Side-chain lessons from a minibinder for a DUF433 protein

The target is a DUF433 domain-containing protein from Pseudomonadota.

Target sequence: MSAAQALTLTEAGYVLNRTTAALNKAVDTGVIRARQRRVGSSIQRLLGPAEMRFLLVADRLEGDLTPAGRRRLYHAIRRLSVDAHHVALGEVVLDLHKIDADLKGRLRRLHELRQWVGAQTDRSEPLIKGTRIPAYMVAALARGQSVAEIVEDFPSLSRDQVEAAIDYAKAYPKRGRPYPARSLKRTLAELANLTASGEEAEGDEVAPRRIP

Starting binder sequence: SEIEEAFKILAEIFEKEGNPELAIFLKEILKEFKELEKKAKDKGLTPKEKLKALREFFKVLRKRAKENGFSPEIIEDLEEFYGNFYIELLNKE

Predicted structure:
Amino acid sequence: MSAAQALTLTEAGYVLNRTTAALNKAVDTGVIRARQRRVGSSIQRLLGPAEMRFLLVADRLEGDLTPAGRRRLYHAIRRLSVDAHHVALGEVVLDLHKIDADLKGRLRRLHELRQWVGAQTDRSEPLIKGTRIPAYMVAALARGQSVAEIVEDFPSLSRDQVEAAIDYAKAYPKRGRPYPARSLKRTLAELANLTASGEEAEGDEVAPRRIP
Amino acid sequence: SEIEEAFKILAEIFEKEGNPELAIFLKEILKEFKELEKKAKDKGLTPKEKLKALREFFKVLRKRAKENGFSPEIIEDLEEFYGNFYIELLNKE
Repeated sequence: MSAAQALTLTEAGYVLNRTTAALNKAVDTGVIRARQRRVGSSIQRLLGPAEMRFLLVADRLEGDLTPAGRRRLYHAIRRLSVDAHHVALGEVVLDLHKIDADLKGRLRRLHELRQWVGAQTDRSEPLIKGTRIPAYMVAALARGQSVAEIVEDFPSLSRDQVEAAIDYAKAYPKRGRPYPARSLKRTLAELANLTASGEEAEGDEVAPRRIP
Repeated sequence: SEIEEAFKILAEIFEKEGNPELAIFLKEILKEFKELEKKAKDKGLTPKEKLKALREFFKVLRKRAKENGFSPEIIEDLEEFYGNFYIELLNKE
């Protein structure tokens, strides 16, 4: 896979294990540069391979670099070809082979997520492939359940499918309202208020269905 | 009760989808759920205890659905309903 492809901040955040807010702050404060792409009336920020390589190196070094040293490292990495794995910083040479192998693996996983989760034209949300189970529902369950608990409760899903759904939601966060998109609780509460014991007649009556 | 009505709605949805056997099945286990709900109310269960009770009830429901030979698609629909219900209760916490 070519490392020349730029990623959105949410995709890069997944790859780098950083929040979108942290990446936005890094761009806002000039630690890294981002390309801009217009999407409708919005501006979308994109990070390239150099920015991702730099941020992984910076994570490994933590606070060992001065602000000036960090800027020098970033500029040196930006001039480095994707296939070059050594970067000079004065008399010091940093070996990036482990960093680059790690990044390559993270990028491969990001691209593989589309093999596990797919958008459906007849559904409003992506499903785990081979099932009718929404990926974002599984990701929302992970707020309260471990992967093992989800697998136990969803025998139609493998561990790999559950993990892929969780990863997918990190890389491609759900737009709009958090899951669930339609409140089951609201629907149930309305029907509970309408239903009385002994008032239902089979045959000609259809239970009301309402969106609150 | 909210849970009893949830099962009734679910049964009506599945009946419209052309699976009246599932609708009958769900109505049959409503009595069991109603007893569980009464016990949970009498004991004053916390939100976490309600989540645990919901999880155990749906585990039994899925087992019985499989034993009755319902299709994998129906099992997945029950799983989706459970997931949504669990998330709704989790959001109250």

All structures and outcomes here are model predictions, and none has been measured in an experiment.

Problem: How does the mutant Glu12Asp/Leu90Phe compare with the starting binder, our first incumbent?

Solution: Predicted binding is about the same, so the incumbent stays. Position 12, in the binder's first helix, has no lasting target contact either way. In helix 4, Phe90 lies against target Arg143 and Gly144 just as leucine did, so the ring finds no new partner. (Throughout, residues numbered above 100 are the target's, and the rest are the binder's.)

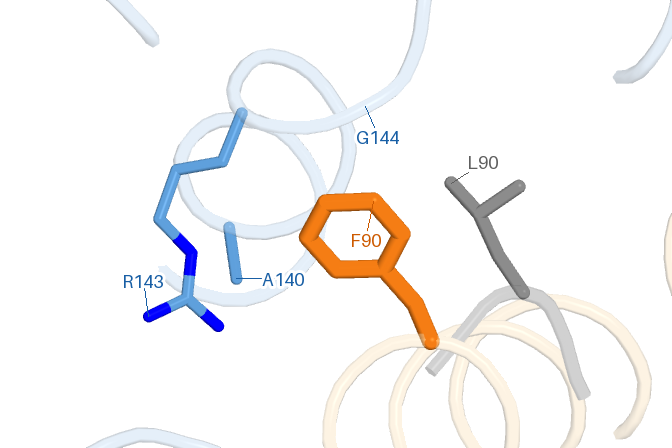
Leu90Phe beside target Ala140, Arg143 and Gly144, with the old side chain gray, the new one orange and target residues blue. Only one of the repeated predictions is pictured each time, with dashes for its possible hydrogen bonds; the discussion ignores those that don't recur across predictions.

Problem: What does Glu12Gln/Tyr82Met/Tyr86Phe/Glu88Ile do?

Solution: This mutant is predicted to bind worse. In helix 4, Tyr82 hydrogen-bonded to target Gln145 and Asp153 and leaned on Phe154, whereas methionine holds none of them. Phe86 keeps Leu141 but trades Gln145 for Asp153, Ile88 adds Leu184, and Gln12 stays free. The binder shifts, loosening the hold of Arg62 and Glu79. Losing Tyr82's ring and hydroxyl is a plausible cause.

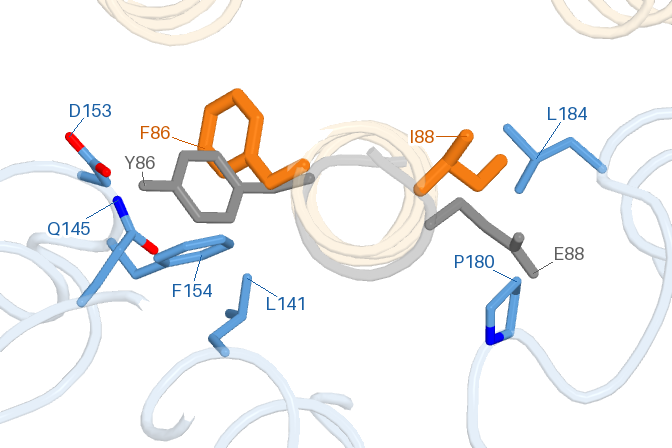
Glu88Ile and Tyr86Phe with target Leu141, Gln145, Asp153, Pro180 and Leu184.

Problem: How does Ile13Val/Glu79Tyr/Glu88Lys/Leu90Asp fare?

Solution: Predicted binding is far weaker, and the complex cannot be placed reliably. In the incumbent, Glu79 of helix 4 nestles against target Ile133, Phe154 and Pro155 and hydrogen-bonds to Ser156, backbone included. A bulky tyrosine may not fit that niche. The swaps also disturb Glu88, next to Pro180, and Leu90, next to Arg143, so blame is uncertain. Ile13 had no regular partner.

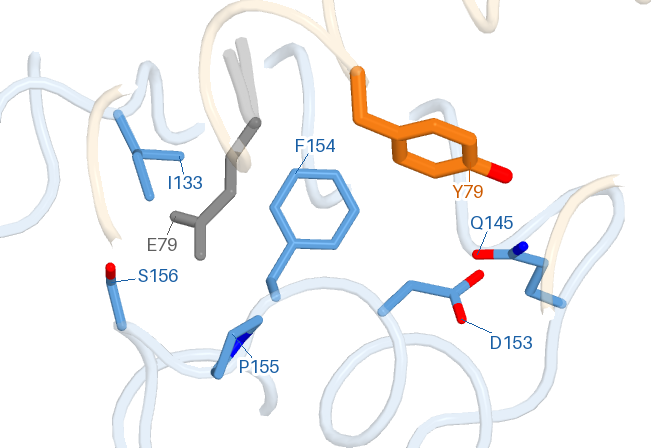
Glu79Tyr, overlaid on the incumbent's pose, among target Ile133, Phe154, Pro155 and Ser156.

Problem: What happens with Lys8His/Ile9Val?

Solution: The swaps are computed to be roughly neutral. Neither helix 1 position touches the target consistently before or after, which probably explains the tolerance.

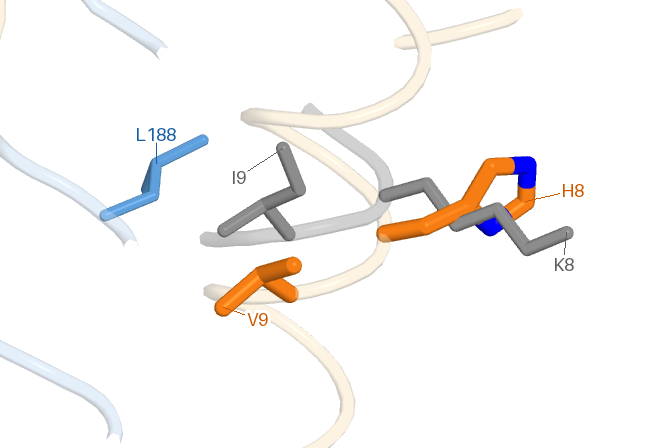
Ile9Val and Lys8His near target Leu188.

Problem: Where does Lys8Phe/Arg55Tyr/Glu76Ile/Glu79Val land?

Solution: It is expected to be a much weaker binder, and no dependable arrangement emerges. Arg55, in helix 3, formed salt bridges with target Glu152 and Asp153, which neutral tyrosine cannot do. In helix 4, Glu76 hydrogen-bonded to the backbone of Arg132 and Glu79 to Ser156, and hydrocarbon side chains offer no substitute. Lys8 was uninvolved, so the combined polar losses look responsible.

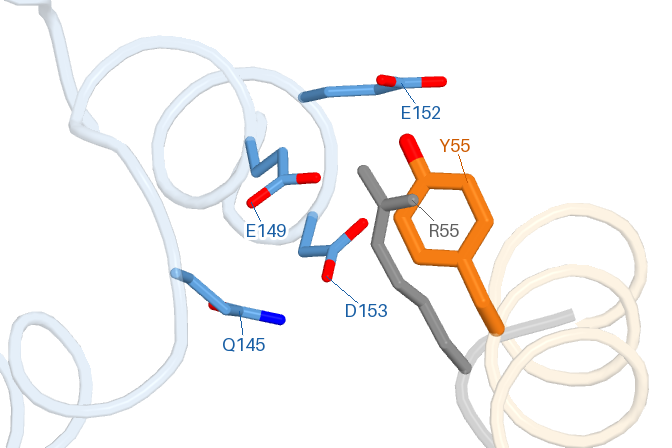
Arg55Tyr, overlaid on the incumbent's pose, near target Glu149, Glu152 and Asp153.

Problem: What is the effect of Leu10Phe/Glu80Met?

Solution: The pair is predicted to improve binding and becomes the incumbent. Phe10 reaches from helix 1 to target Leu191, where leucine had no persistent contact. In helix 4, Glu80 had a salt bridge to Arg123 but also sat near the like-charged Glu125. Met80 instead settles against Arg132, Ile133 and Met137. A flexible, nonpolar side chain seems to suit this greasy patch, though the swaps' contributions cannot be separated.

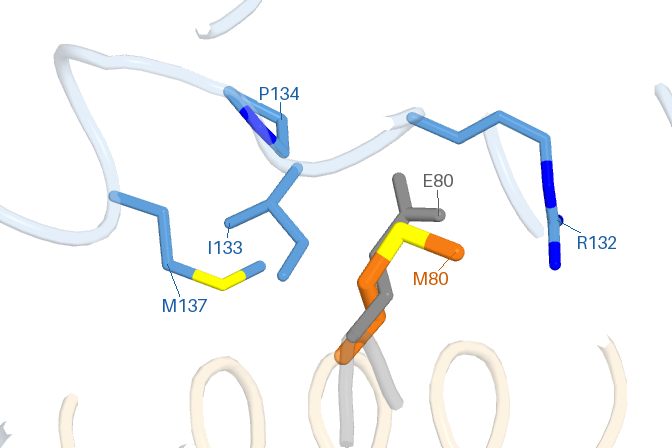
Glu80Met with target Arg132, Ile133, Pro134 and Met137.

Problem: How does Arg62Tyr/Glu76Arg compare?

Solution: The change is computed to be strongly unfavorable. Tyr62, in helix 3, keeps the hydrogen bond to target Asp153's backbone and the contact with Pro155, but forfeits the salt bridge to Asp153. Glu76 had both a hydrogen bond and a salt bridge to Arg132, while Arg76 only grazes Ser156. Met80 loses Arg132 too. Reversing a charge beside a target arginine probably adds repulsion to the lost attraction.

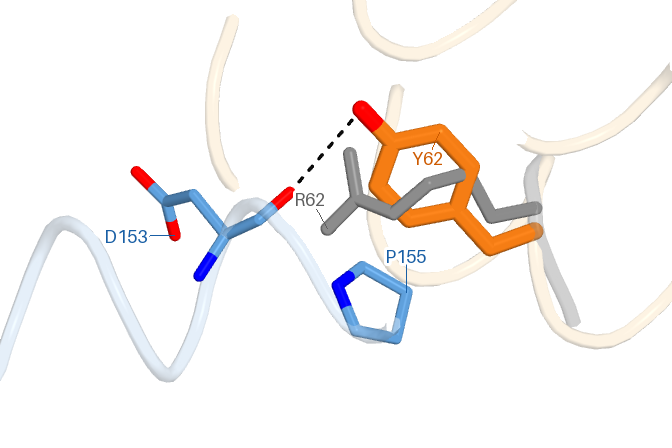
Arg62Tyr beside target Asp153 and Pro155.

Problem: What about Lys66Ala/Glu88Met?

Solution: Predicted binding hardly moves, and the incumbent stands. Position 66, in helix 3, is unengaged with either residue. Glu88 only brushed target Leu184, so little is lost when Met88 finds no partner.

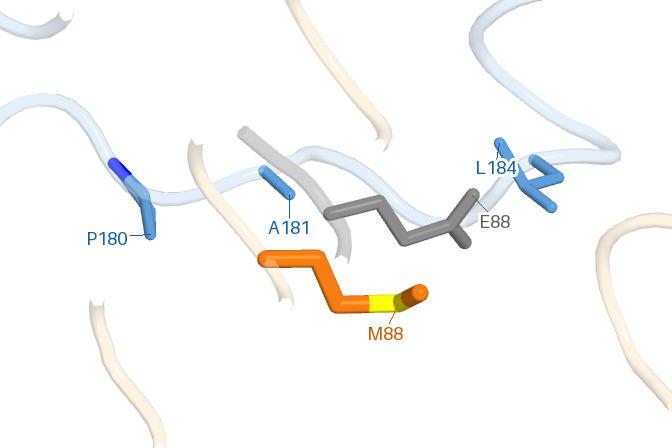
Glu88Met near target Pro180, Ala181 and Leu184.

Problem: What comes of Ser1Thr/Tyr82Asp/Asn84Leu/Leu90Ala?

Solution: These swaps are predicted to impair binding severely, leaving the binder's position uncertain. Asp82 removes the ring that lay against target Phe154 and would put a negative charge beside Asp153, a likely repulsion. Along the same helix, Asn84 had touched Leu184, and Ala90 offers less surface to Arg143 and Gly144. Ser1 had no partner.

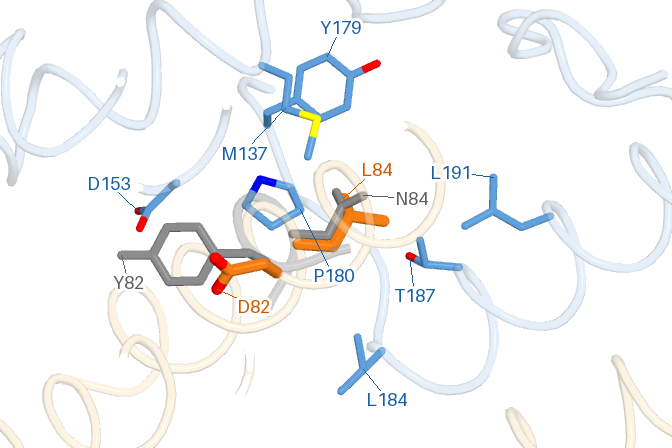
Asn84Leu and Tyr82Asp with target Met137, Asp153, Tyr179 and Leu184.

Problem: How does Lys59Tyr/Phe81Met perform?

Solution: It is predicted to bind about as well as the incumbent, which stays. Tyr59 gives up helix 3's lysine salt bridge to target Glu152, but Arg55 gains one to Glu149, perhaps compensating. In helix 4, Met81 drops only a faint contact with Leu191.

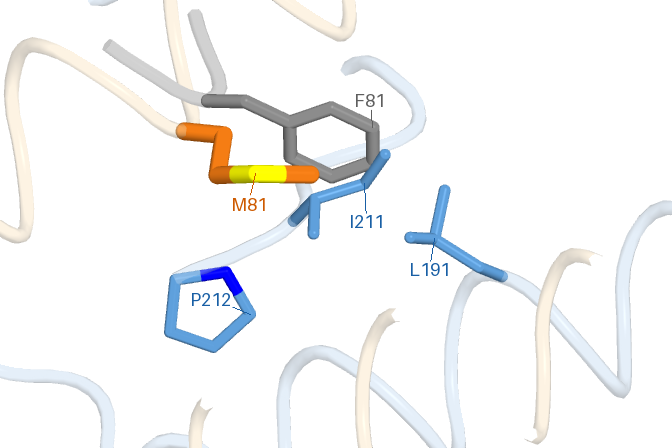
Phe81Met near target Leu191, Ile211 and Pro212.

Problem: What does Glu5Arg/Arg55Met/Arg62Lys/Tyr86Lys bring?

Solution: The mutant is predicted to bind much worse. Met55 leaves the target's acidic cluster of Glu149, Glu152 and Asp153. Lys62, though still positive, retains only the hydrogen bond to Asp153's backbone. Lys86 still touches Leu141 and Gln145, and position 5 stays free. The binder moves, costing Tyr82, Leu90 and Asn91 contacts. The lost arginine salt bridges are the leading suspects.

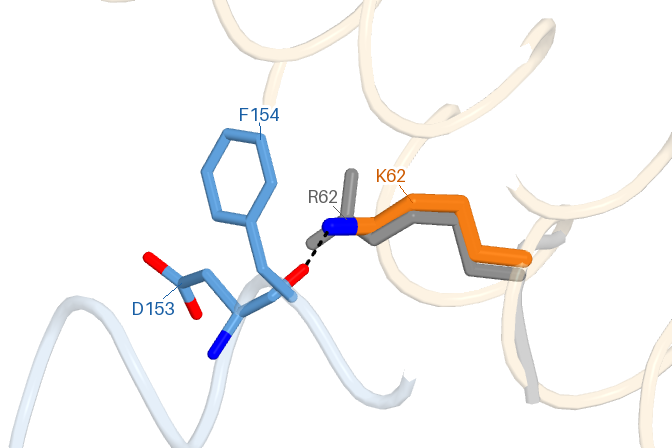
Arg62Lys with target Asp153 and Phe154.

Problem: What follows from Lys8Ala/Leu45Tyr/Leu90Arg/Asn91Asp?

Solution: Predicted binding is stronger, making this the new incumbent. At the end of helix 4, Asn91 hydrogen-bonded to target Arg143 and the backbone of Tyr179, and Asp91 now forms a salt bridge with Arg143. Arg90 exchanges leucine's packing for a hydrogen bond to Ala140's backbone, despite lying near the positive Arg143. Ala8 and the loop residue Tyr45 stay off the target. Elsewhere, Arg55 gains a salt bridge to Glu149, while Tyr82 loses its bond to Gln145. The new polar pairings may explain the gain, but none is tested alone.

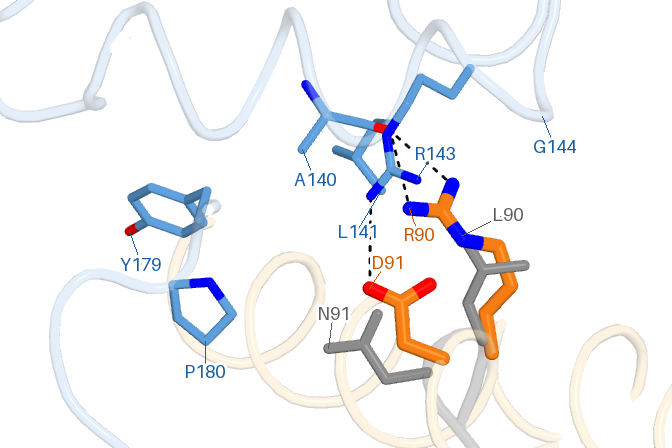
Leu90Arg and Asn91Asp with target Ala140, Arg143, Gly144 and Tyr179.

Problem: How does Phe10His/Phe14Tyr/Glu15Ile/Arg55Ile measure up?

Solution: Binding is computed to be far weaker. In helix 1, the more polar His10 and Tyr14 lose the phenylalanines' contacts with target Leu191, Ile211 and Pro208, while position 15 remains idle. Ile55 abandons the acidic cluster, and as the binder shifts, Lys59 also lets go of Glu152. Both nonpolar packing and charge pairing suffer, and either could matter.

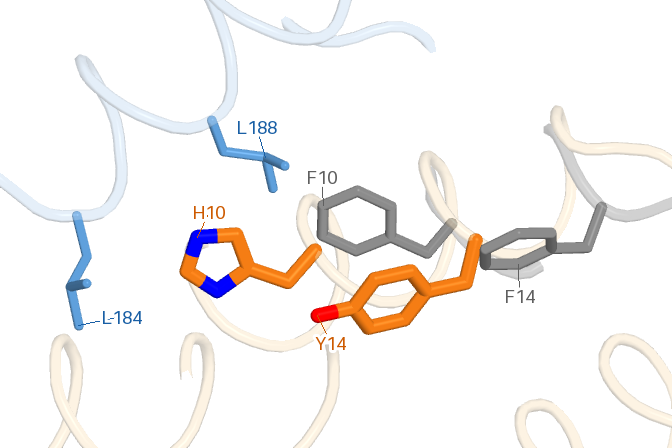
Phe10His and Phe14Tyr near target Leu184 and Leu188.

Problem: What is the result of Asp77Val/Tyr86His/Arg90Gly/Asp91Glu?

Solution: This set is computed to be highly unfavorable. The binder slides, and every swapped helix 4 residue disengages. Val77 loses the salt bridge to target Arg132, His86 the packing against Leu141 and Gln145, and Gly90 the bond to Ala140. Even Glu91, with its charge preserved, misses Arg143. Glycine may also destabilize the helix.

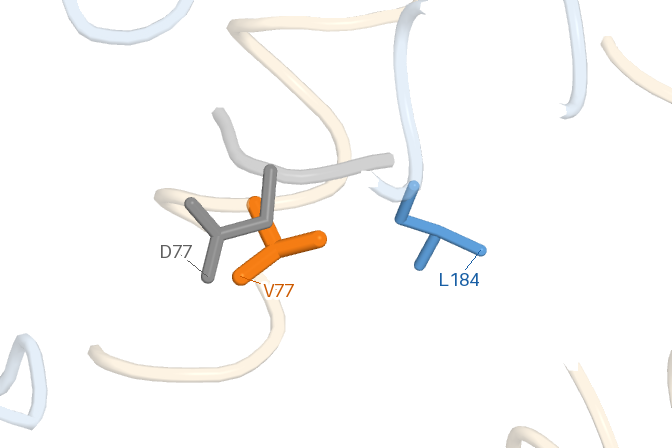
Asp77Val with target Leu184.

Problem: How does Lys16Ile/Arg55Leu/Asp77Asn/Phe81Met turn out?

Solution: A far weaker binder is expected. Leu55 and Asn77 are uncharged, so the salt bridges to the target's acidic cluster and to Arg132 vanish. Positions 16 and 81 lose only glancing contacts, with Thr195 and Ile211. In the shifted complex, Phe10 and Ile13 also lose packing. Phe81Met was tolerated earlier, which points toward the missing charges.

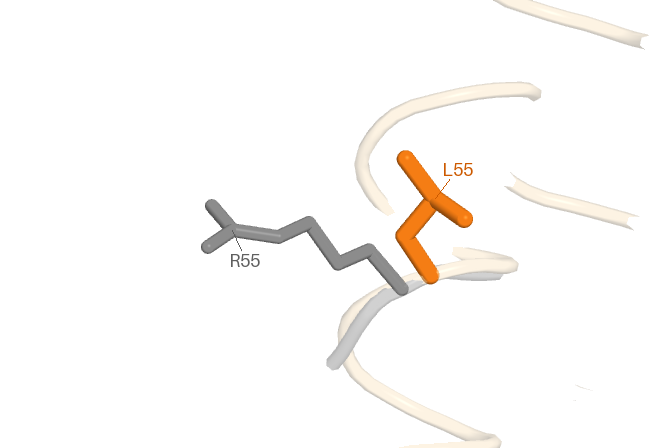
Arg55Leu, with no target residue near enough to draw.

Problem: What does Arg55Tyr/Lys66Met/Glu73Trp/Phe81Ile yield?

Solution: It is predicted to impair binding greatly, and the binder docks differently. Glu73, in helix 4, had a backbone hydrogen bond to target Arg132, whereas Trp73 rests against Ile133, Met137, Phe154 and Leu184. Ile81 meets Leu188, and Met66 touches nothing consistently. Tyr55 has no partner, and the new greasy contacts apparently cannot make up for the original arrangement.

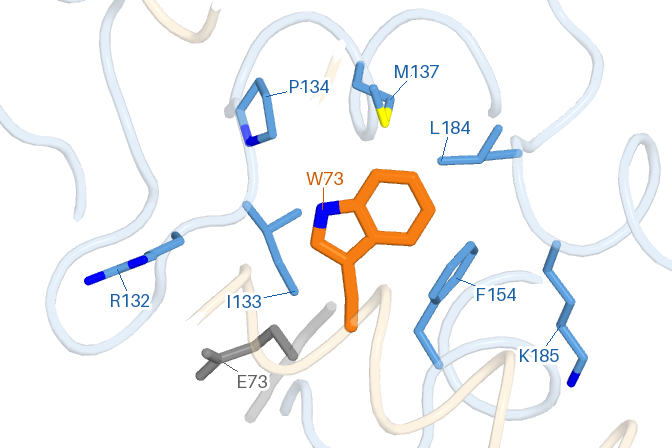
Glu73Trp among target Ile133, Met137, Phe154 and Leu184.

Problem: What happens with Phe10Leu/Asp77Tyr?

Solution: Predicted binding is essentially unchanged, so the incumbent stays. Leu10 keeps target Leu191 and trades Ile211 for Leu188. Tyr77 gives up the salt bridge to Arg132 and lies against Glu190, Leu191 and Leu194. The binder shifts, with Glu73 and Glu76 also losing bonds to Arg132 while Phe81 gains packing. The new surface seems to offset the polar losses.

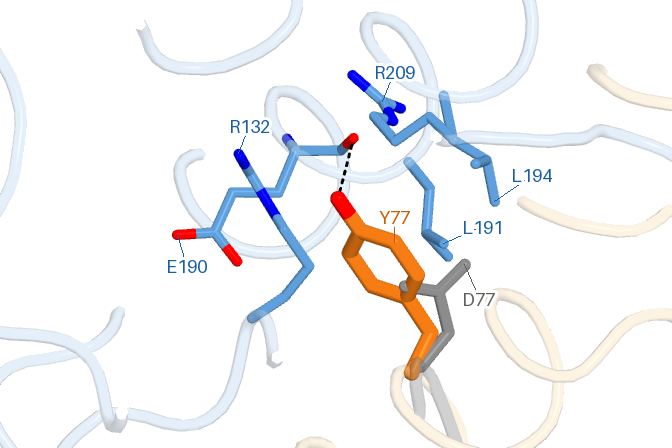
Asp77Tyr with target Arg132, Glu190, Leu191 and Leu194.

The best design overall carries Leu10Phe/Glu80Met and Lys8Ala/Leu45Tyr/Leu90Arg/Asn91Asp. It is predicted to bind better than the starting binder, with a confidently modelled interface.

Final binder sequence: SEIEEAFAIFAEIFEKEGNPELAIFLKEILKEFKELEKKAKDKGYTPKEKLKALREFFKVLRKRAKENGFSPEIIEDLEMFYGNFYIELRDKE

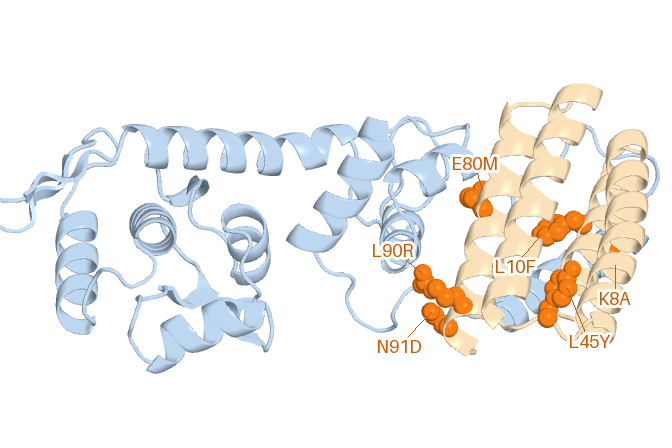
The final complex, with the target pale blue, the binder pale orange and side chains that differ from the start as orange spheres.

So what does this target want? The predictions favor arginines at binder positions 55 and 62, facing target Glu149, Glu152 and Asp153. Every mutant replacing either is predicted to bind far worse, though always with other swaps present. Along helix 4, they favor Glu76 against target Arg132, Glu79 at Ser156, and Tyr82 bonding to Asp153 while covering Phe154. At that helix's end, the favored design pairs Arg90 with the backbone of Ala140 and Asp91 with Arg143.

The predictions also favor nonpolar surfaces: Met80, Tyr86 and Ile87 over the target patch running from Ile133 to Leu141, and helix 1 residues, including phenylalanine or leucine at 10, against Leu188 and Leu191. Positions 8, 12, 59, 66, 81 and 88 tolerate some change, and 77 can trade its salt bridge for aromatic packing in a shifted complex. The changes to avoid, on these predictions, are neutralizing Arg55, putting a positive charge at 76 or a negative one at 82, and stripping the hydrogen bonds from Glu79 or Tyr82.